Our target was KefF, a bacterial oxidoreductase associated with glutathione-regulated potassium efflux.

Its sequence: MVLVIYAHPYPNRSRANRALLGAASQVDGIEVRSLYDLYPDFNIDMEAEQQALVRATAVVWQHPMYWYSVPGLLKHWFDKVLLRGWAYGPGGRALEGKRCLWVTTTGGDPQAFRPEGMHAHPFESFVPPVEQTARFCHMTWEPPLVLHDAHHLPDAEMAHVIDDYRARLRALCAPESRAAGATAEVARG

We started from this 64-residue minibinder: MSEEEYDYLLVLFQEQEETVSIVHMKDGKRKVYKLPKDDPNLPAFIKKLAKEVGGNVTVKEVDY

Computed backbone of the complex, before any changes:
């Protein structure tokens, strides 16, 4: 099962994020948890979130980019759910080997992510904090899916991105994705 | 836990959304309802849930 942690502060306003969720709903074996719908008061049920994570073989963090990072409730989710002794640290292996896919949307031209652009850095410069969060919890980082300038994206290109997301989700549900490298570990043990 | 030992109703409005979020805590059981802001049954629904929690109701506007 693939768990989609969806964190949009205004879940009904974004056409791109709603279309991406629509694609997820068409794939068997997907569970979606919309954080701002579940926890509009920021009162996260840590046990429910950890139980959902345990059931998953892959985790998707899907959100709009906020201040070059995640929205506040997703950051709060990291703080409340990814606990020492459970997700990391001594004995903290609950997420080990799960695949992690980052899906994020930006509000601007991809050309802005250049030294001469508004954001001064290539988009890849903003990946490491989220990637390292996943890796520190012993997850396997998948290549991110990034949708730039979603407000201005032509319908045909949006449809292509939606098809790509659906295909990525189906691949994460496939048994072979979970078994990658298992033969090598057994051979060493 | 002392903060989770009492019942409450929390009604959250978000200006840029067309729905109201209602957090209902009764006997340690949390439920979240989403209703359109202009739902004609919204006042009666809130009043019903308010009775279930002994009138412990907070209404506030949020901006995430």
């Amino acid at each position: 099962m693939v768990l989609v942690i969806y964190a949009h502060p205004y879940p009904n306003r974004s056409r791109a994020n709603r279309a991406l969720l629509g694609a997820a709903s068409q794939v068997d074996g997907i569970e979606v948890r919309s954080l701002y719908d579940l926890y509009p008061d920021f009162n996260i049920d840590m046990e429910a979130e950890q139980q959902a994570l345990v059931r998953a073989t892959a985790v998707v963090w899907q959100h709009p980019m906020y201040w070059y990072s995640v929205p506040g409730l997703l950051k709060h989710w990291f703080d409340k759910v990814l606990l020492r002794g459970w997700a990391y640290g001594p004995g903290g292996r609950a997420l080990e080997g799960k695949r992690c896919l980052w899906v994020t949307t930006t509000g601007g031209d991809p050309q802005a992510f250049r030294p001469e652009g508004m954001h001064a850095h290539p988009f890849e410069s903003f990946v490491p904090p989220v990637e390292q969060t996943a890796r520190f919890c012993h997850m396997t980082w998948e290549p991110p899916l990034v949708l730039h300038d979603a407000h201005h994206l032509p319908d045909a290109e949006m449809a292509h991105v939606i098809d790509d997301y659906r295909a990525r989700l189906r691949a994460l549900c496939a048994p072979e994705s979970r078994a990658a490298g298992a033969t090598a570990e057994v051979a060493r043990g | 836990m002392s903060e989770e030992e009492y019942d409450y109703l929390l009604v959250l409005f978000q200006e840029q959304e067309e729905t109201v979020s209602i957090v209902h805590m009764k006997d340690g059981k949390r439920k979240v309802y989403k209703l359109p802001k202009d739902d004609p049954n919204l006042p009666a629904f809130i009043k019903k849930l308010a009775k279930e929690v002994g009138g412990n109701v907070t209404v506030k506007e949020v901006d995430y």

The site centred on two stretches of KefF: Pro9 to Arg13, including the aromatic Tyr10, and Tyr36 to Asn43, where Pro40 lay between the acidic Asp37 and Asp41. The binder faced them with three strands, a connecting loop and its tail. All the structures and outcomes you will meet were computed, and none was measured. Each candidate carried substitutions in the best binder so far, the incumbent, and was compared with it.

After we put aspartate in place of Gln16 and glutamate in place of Val32, the binder was predicted to bind far more loosely. Gln16, in the loop, had rested against the target's Tyr10 and Arg13, and Val32, on the third strand, against its Pro40. No reliable pose emerged. A carboxylate may have suited that nonpolar ring poorly, though either substitution could have been responsible.

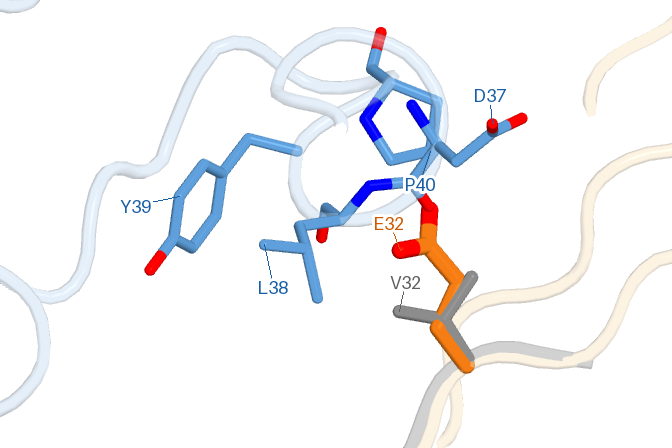
Glutamate in place of Val32, overlaid on the earlier pose near the target's Asp37 to Pro40, with the old side chain gray, the new one orange and target residues blue. The close-ups each come from a single predicted structure, whose polar contacts are dashed; the description keeps to bonds found in a majority of the models.

Arginine in place of Gln16, with aspartate in place of Glu17, was predicted to rank above the incumbent and was carried forward. Arg16 kept contact with the target's Tyr10 and hydrogen-bonded through its backbone to Arg13. The shorter Asp17 stayed against the target's Arg13 but left Tyr10 and Asn12. The binder's Tyr64 gained a backbone bond to the target's Tyr10, while its Gln14 lost a bond to Pro9. These mixed changes singled out neither substitution.

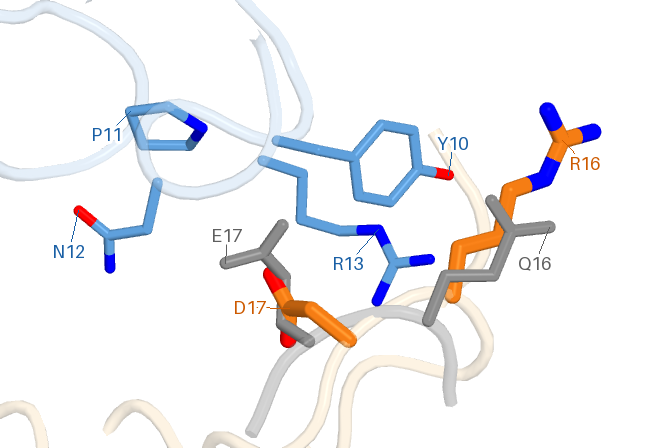
Arginine in place of Gln16 and aspartate in place of Glu17, beside the target's Tyr10 to Arg13.

With the incumbent as the baseline, asparagine in place of Glu4 and leucine in place of Lys37 raised predicted affinity, and both stayed. Neither position, one in the first helix and one in a loop, touched the target consistently before or after. The binder's Asp17 now lay against the target's Asn12 and bonded to its backbone, so any benefit was presumably indirect.

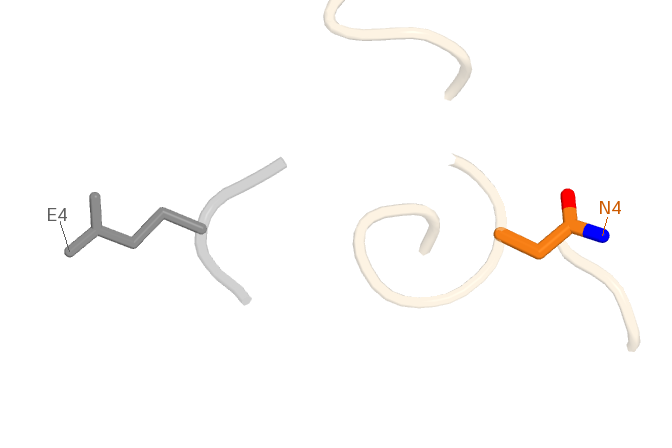
Asparagine in place of Glu4, with the old binder overlaid on the new pose and no target residue close enough to draw.

With threonine in place of Asp17 and lysine in place of Arg30, the expected binding became much weaker. Thr17 still touched the target's Tyr10 but lost the hydrogen bonds to Asn12. On the third strand, Lys30 preserved the salt bridge to the target's Asp41, but traded a bond to the backbone of Leu38 for one to that of Asn43. Keeping the positive charge was not enough to rescue this pair.

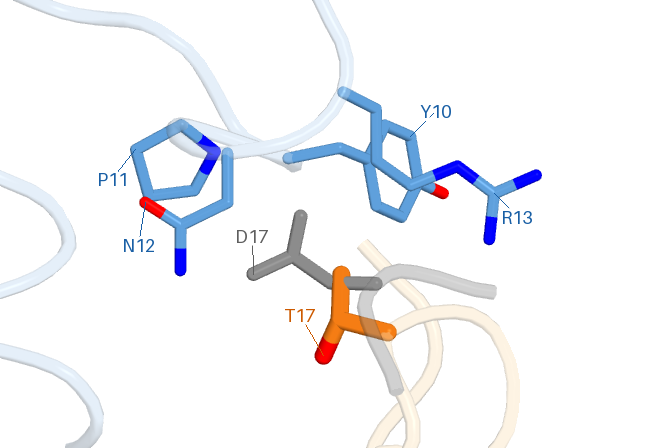
Threonine in place of Asp17, beside the target's Tyr10 to Arg13.

Modelling placed tyrosine in place of Asp17, with glutamate in place of Ser21, far below the incumbent. It gave no trustworthy pose. Asp17 had fitted against the target's Tyr10 and Asn12, where a large ring might have been crowded. Ser21, on the second strand, had touched the target's Pro40, and glutamate there may have been repelled by the nearby acids.

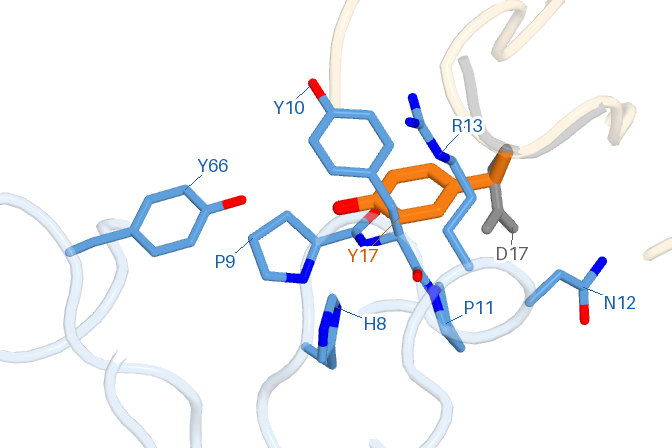
Tyrosine in place of Asp17, overlaid on the earlier pose near the target's Tyr10, Asn12 and Arg13.

Methionine in place of Leu10, tyrosine in place of Arg16 and tyrosine in place of Arg30 together lowered predicted affinity sharply. The binder's Leu10 had only grazed the target's Asp41, but its arginines had made hydrogen bonds to Tyr10 and Leu38, among others, and Arg30 had paired with Asp41. Tyrosine could not supply that charge. With no dependable pose, this remained only a plausible cause.

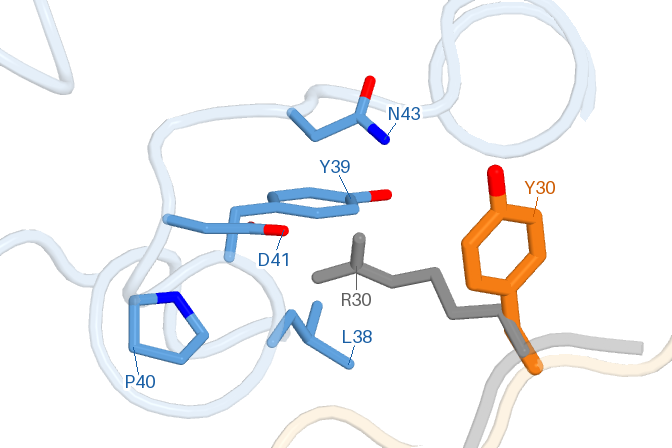
Tyrosine in place of Arg30, overlaid on the earlier pose near the target's Leu38, Asp41 and Asn43.

After glutamate went in place of Ser21, tyrosine in place of Lys34 and glutamate in place of Asp63, the binder was expected to hold far less tightly. Its placement became uncertain. Lys34 had formed a salt bridge with the target's Asp37, and Asp63 a hydrogen bond with its Tyr10. Removing a positive charge while adding a negative one probably suited this acidic patch badly.

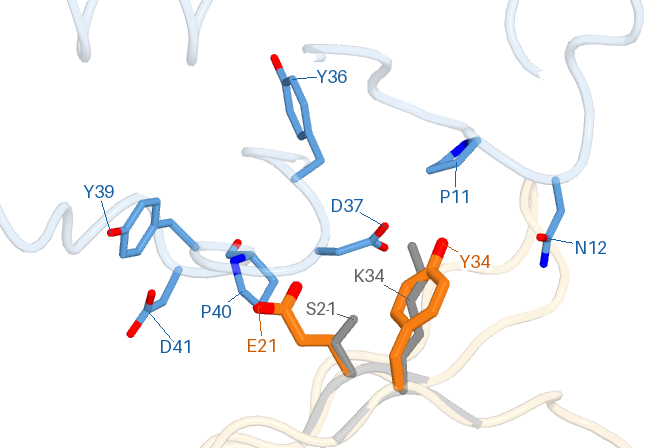
Tyrosine in place of Lys34 and glutamate in place of Ser21, overlaid on the earlier pose near the target's Asp37 and Pro40.

Tyrosine in place of Ser21, on its own, came out above the incumbent in the predictions and took over. Serine had touched only the target's Pro40. Tyrosine kept that contact, lay against Asp37 and hydrogen-bonded to it, as an uncharged ring with a hydroxyl is well suited to do. Nearby, the binder's Asp17 reached the target's Pro11, and its Thr19 bonded to Asn12. Any of these additions may have helped.

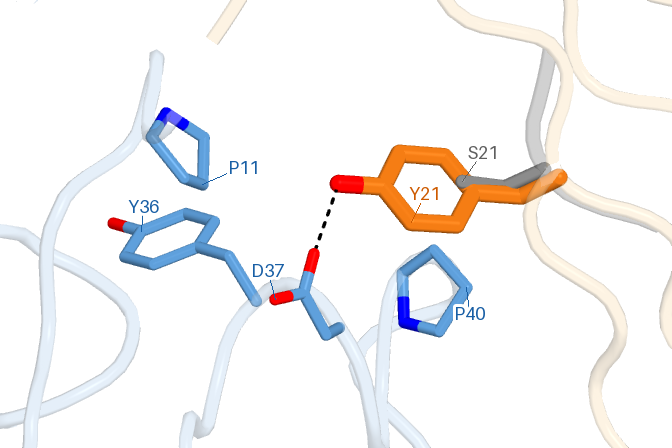
Tyrosine in place of Ser21, beside the target's Pro11, Tyr36, Asp37 and Pro40.

Against that new baseline, aspartate in place of Leu10 reduced computed affinity. This first-strand leucine had scarcely met the target's Asp41, but aspartate put a like charge close to it. Repulsion was the natural inference: even a marginal position could apparently carry a cost.

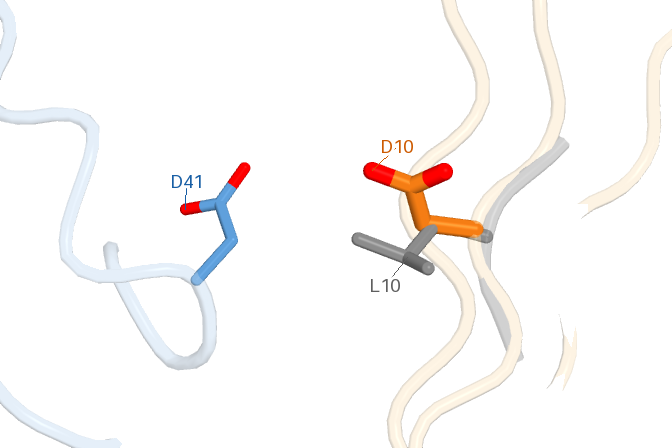
Aspartate in place of Leu10, beside the target's Asp41.

With asparagine in place of Gln14 and alanine in place of Lys47, the binder was predicted to bind about as before, so the incumbent stayed. The shorter amide on the first strand kept contact with the target's Tyr10 and added a bond to the backbone of Pro9. The binder's Arg16, however, lost its backbone bond to the target's Arg13, perhaps offsetting this. Position 47, in the second helix, made no lasting contact either way.

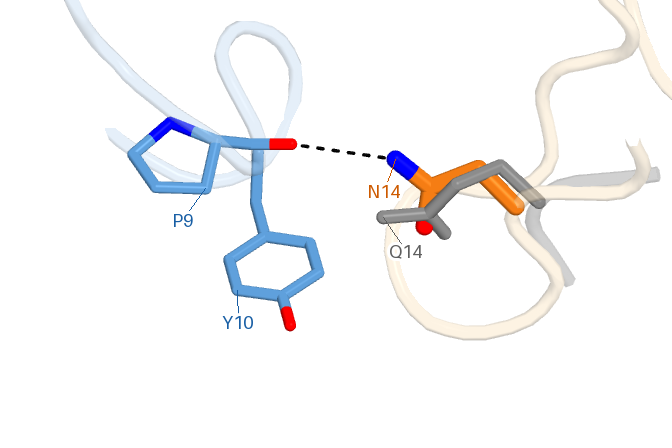
Asparagine in place of Gln14, beside the target's Pro9 and Tyr10.

The calculations put methionine in place of Tyr21, with leucine in place of Arg30, far beneath the incumbent. No convincing pose remained. The old side chains had bonded to the target's Asp37, Leu38 and Asp41, and two nonpolar replacements were presumably poor partners for those polar groups.

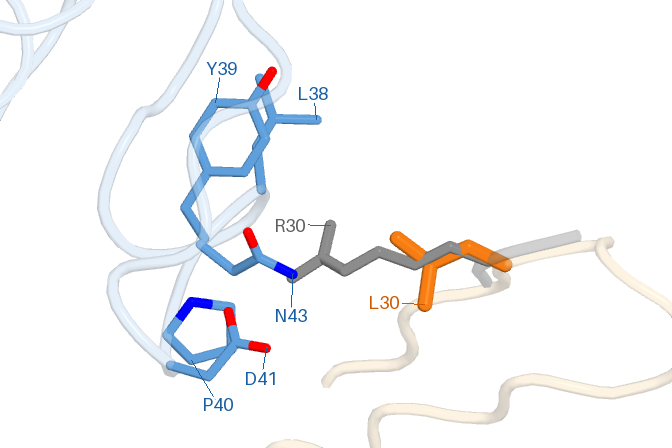
Leucine in place of Arg30, overlaid on the earlier pose near the target's Leu38, Pro40 and Asp41.

Relative to the incumbent, glutamine in place of Arg16 and serine in place of Tyr21 lowered predicted affinity. Gln16 still lay against the target's Tyr10 and hydrogen-bonded to it, while Ser21 kept Pro40 but gave up Asp37. The binder's Asp17 and Thr19 each lost a bond to the target's Asn12. That thinner network may have mattered, but the two substitutions could not be separated.

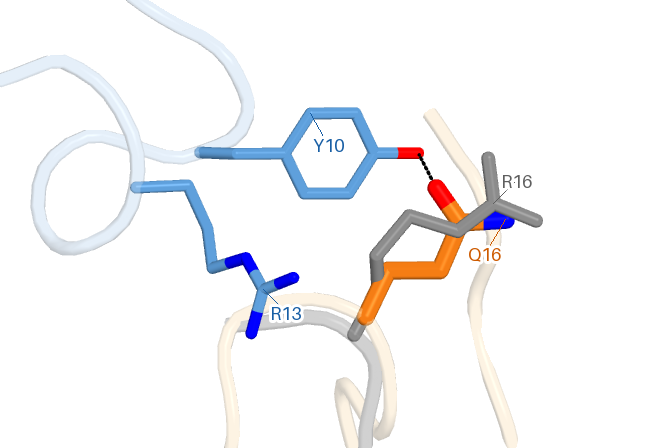
Glutamine in place of Arg16, beside the target's Tyr10 and Arg13.

After serine was put in place of Asp63, expected binding was essentially unchanged, and the incumbent remained. This tail position lost its hydrogen bond to the target's Tyr10 and now merely brushed it, which suggested that the bond was dispensable.

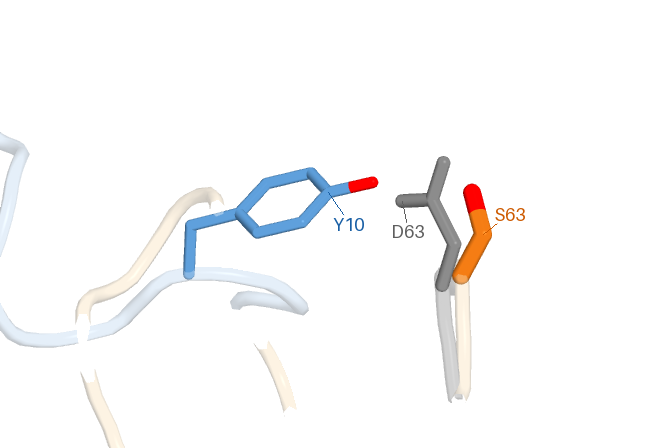
Serine in place of Asp63, beside the target's Tyr10.

Isoleucine in place of Leu12, phenylalanine in place of Tyr21 and proline in place of Arg30 ranked far below the incumbent in the modelling. The pose could not be settled. The binder's Leu12 had covered the target's Pro40 and Asp41. Phenylalanine lacked the hydroxyl for bonding to the target's Asp37, and proline both removed the charge facing Asp41 and may have distorted the strand.

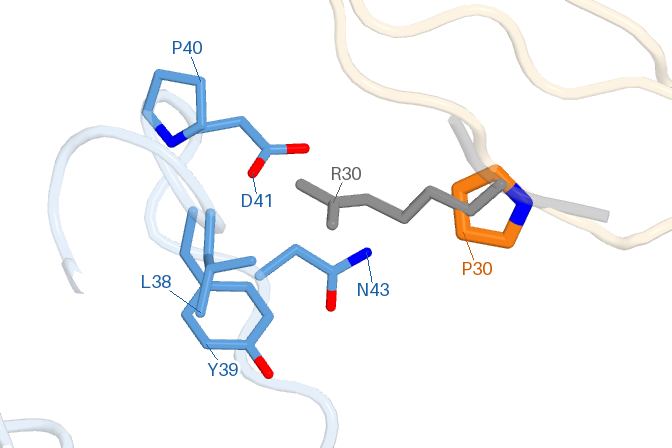
Proline in place of Arg30, overlaid on the earlier pose near the target's Leu38, Pro40 and Asp41.

Glutamine in place of Leu10, glutamine in place of Arg30 and methionine in place of Tyr64 cut computed affinity severely. There was no credible pose to inspect. The terminal tyrosine had nestled among the target's Pro9, Tyr36, Pro40 and Phe42, bonding to the backbone of Pro40. Methionine offered neither ring nor hydroxyl, though losing the Arg30 salt bridge could equally have explained the result.

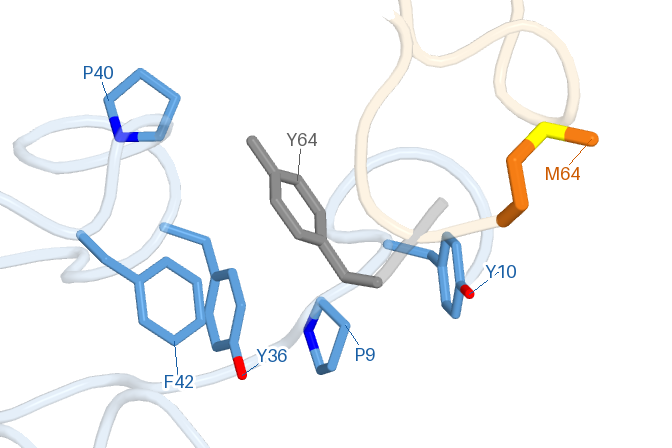
Methionine in place of Tyr64, overlaid on the earlier pose among the target's Pro9, Tyr10, Tyr36, Pro40 and Phe42.

With asparagine in place of Gln14, serine in place of Tyr21 and asparagine in place of Asp63, the binder was predicted to bind more tightly, and it became the incumbent. Asn14 bonded to the backbone of the target's Pro9, and the binder's Tyr64 gained packing against Tyr10. Yet Ser21 gave up the target's Asp37, Asn63 hardly touched its Tyr10, and several other hydrogen bonds disappeared. Asn14 and Ser21 had each appeared in candidates that brought no gain, so the contacts did not fully explain this combination.

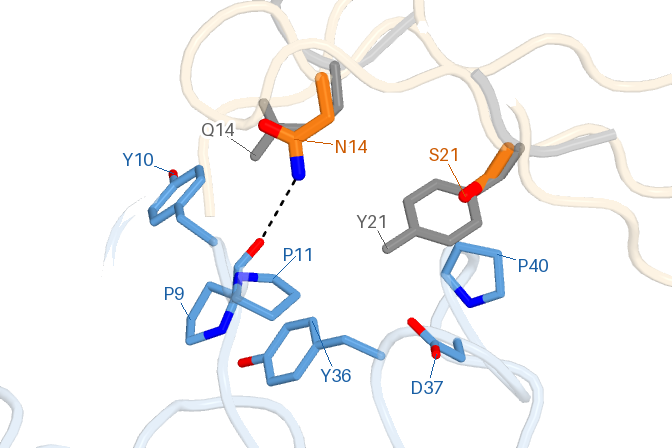
Serine in place of Tyr21 and asparagine in place of Gln14, beside the target's Pro9, Tyr10, Asp37 and Pro40.

That candidate was the best overall, with a confidently modelled interface and predicted binding far better than at the start. It carried Asn4, Asn14, Arg16, Asp17, Leu37 and Asn63, with position 21 back at serine.

Its sequence: MSENEYDYLLVLFNERDETVSIVHMKDGKRKVYKLPLDDPNLPAFIKKLAKEVGGNVTVKEVNY

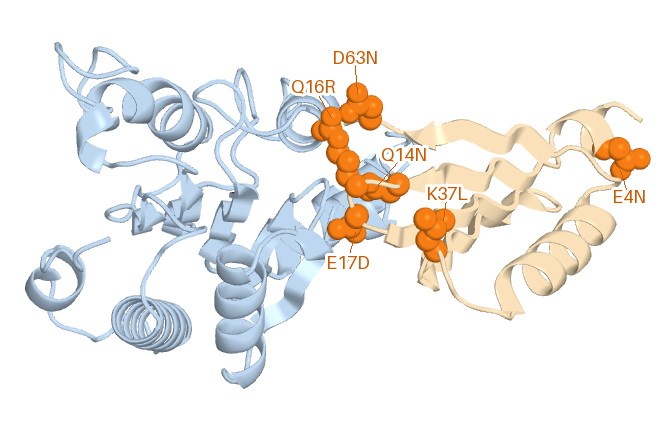
The final complex, with the target pale blue, the binder pale orange and side chains that differ from the start shown as orange spheres.

So what did this target want? The predictions favored positive charges facing its acids, with the binder's Arg30 at Asp41 and Lys34 at Asp37. Every candidate that replaced Arg30 fared far worse, although always alongside other substitutions. They favored nonpolar cover for the target's Pro40 from the binder's Leu12 and Val32, and a tyrosine at binder position 64 among the target's prolines and aromatic rings.

Around the target's Pro9 to Asn12, they favored a short amide at binder position 14, arginine at 16 and aspartate at 17. Binder position 21 accepted serine or tyrosine, depending on the other substitutions, and position 63 did not need its charge. What the predictions argued against was stripping away the salt bridges or adding acids near the target's Asp37 to Asp41, most clearly at binder position 10 and possibly at 21 and 32.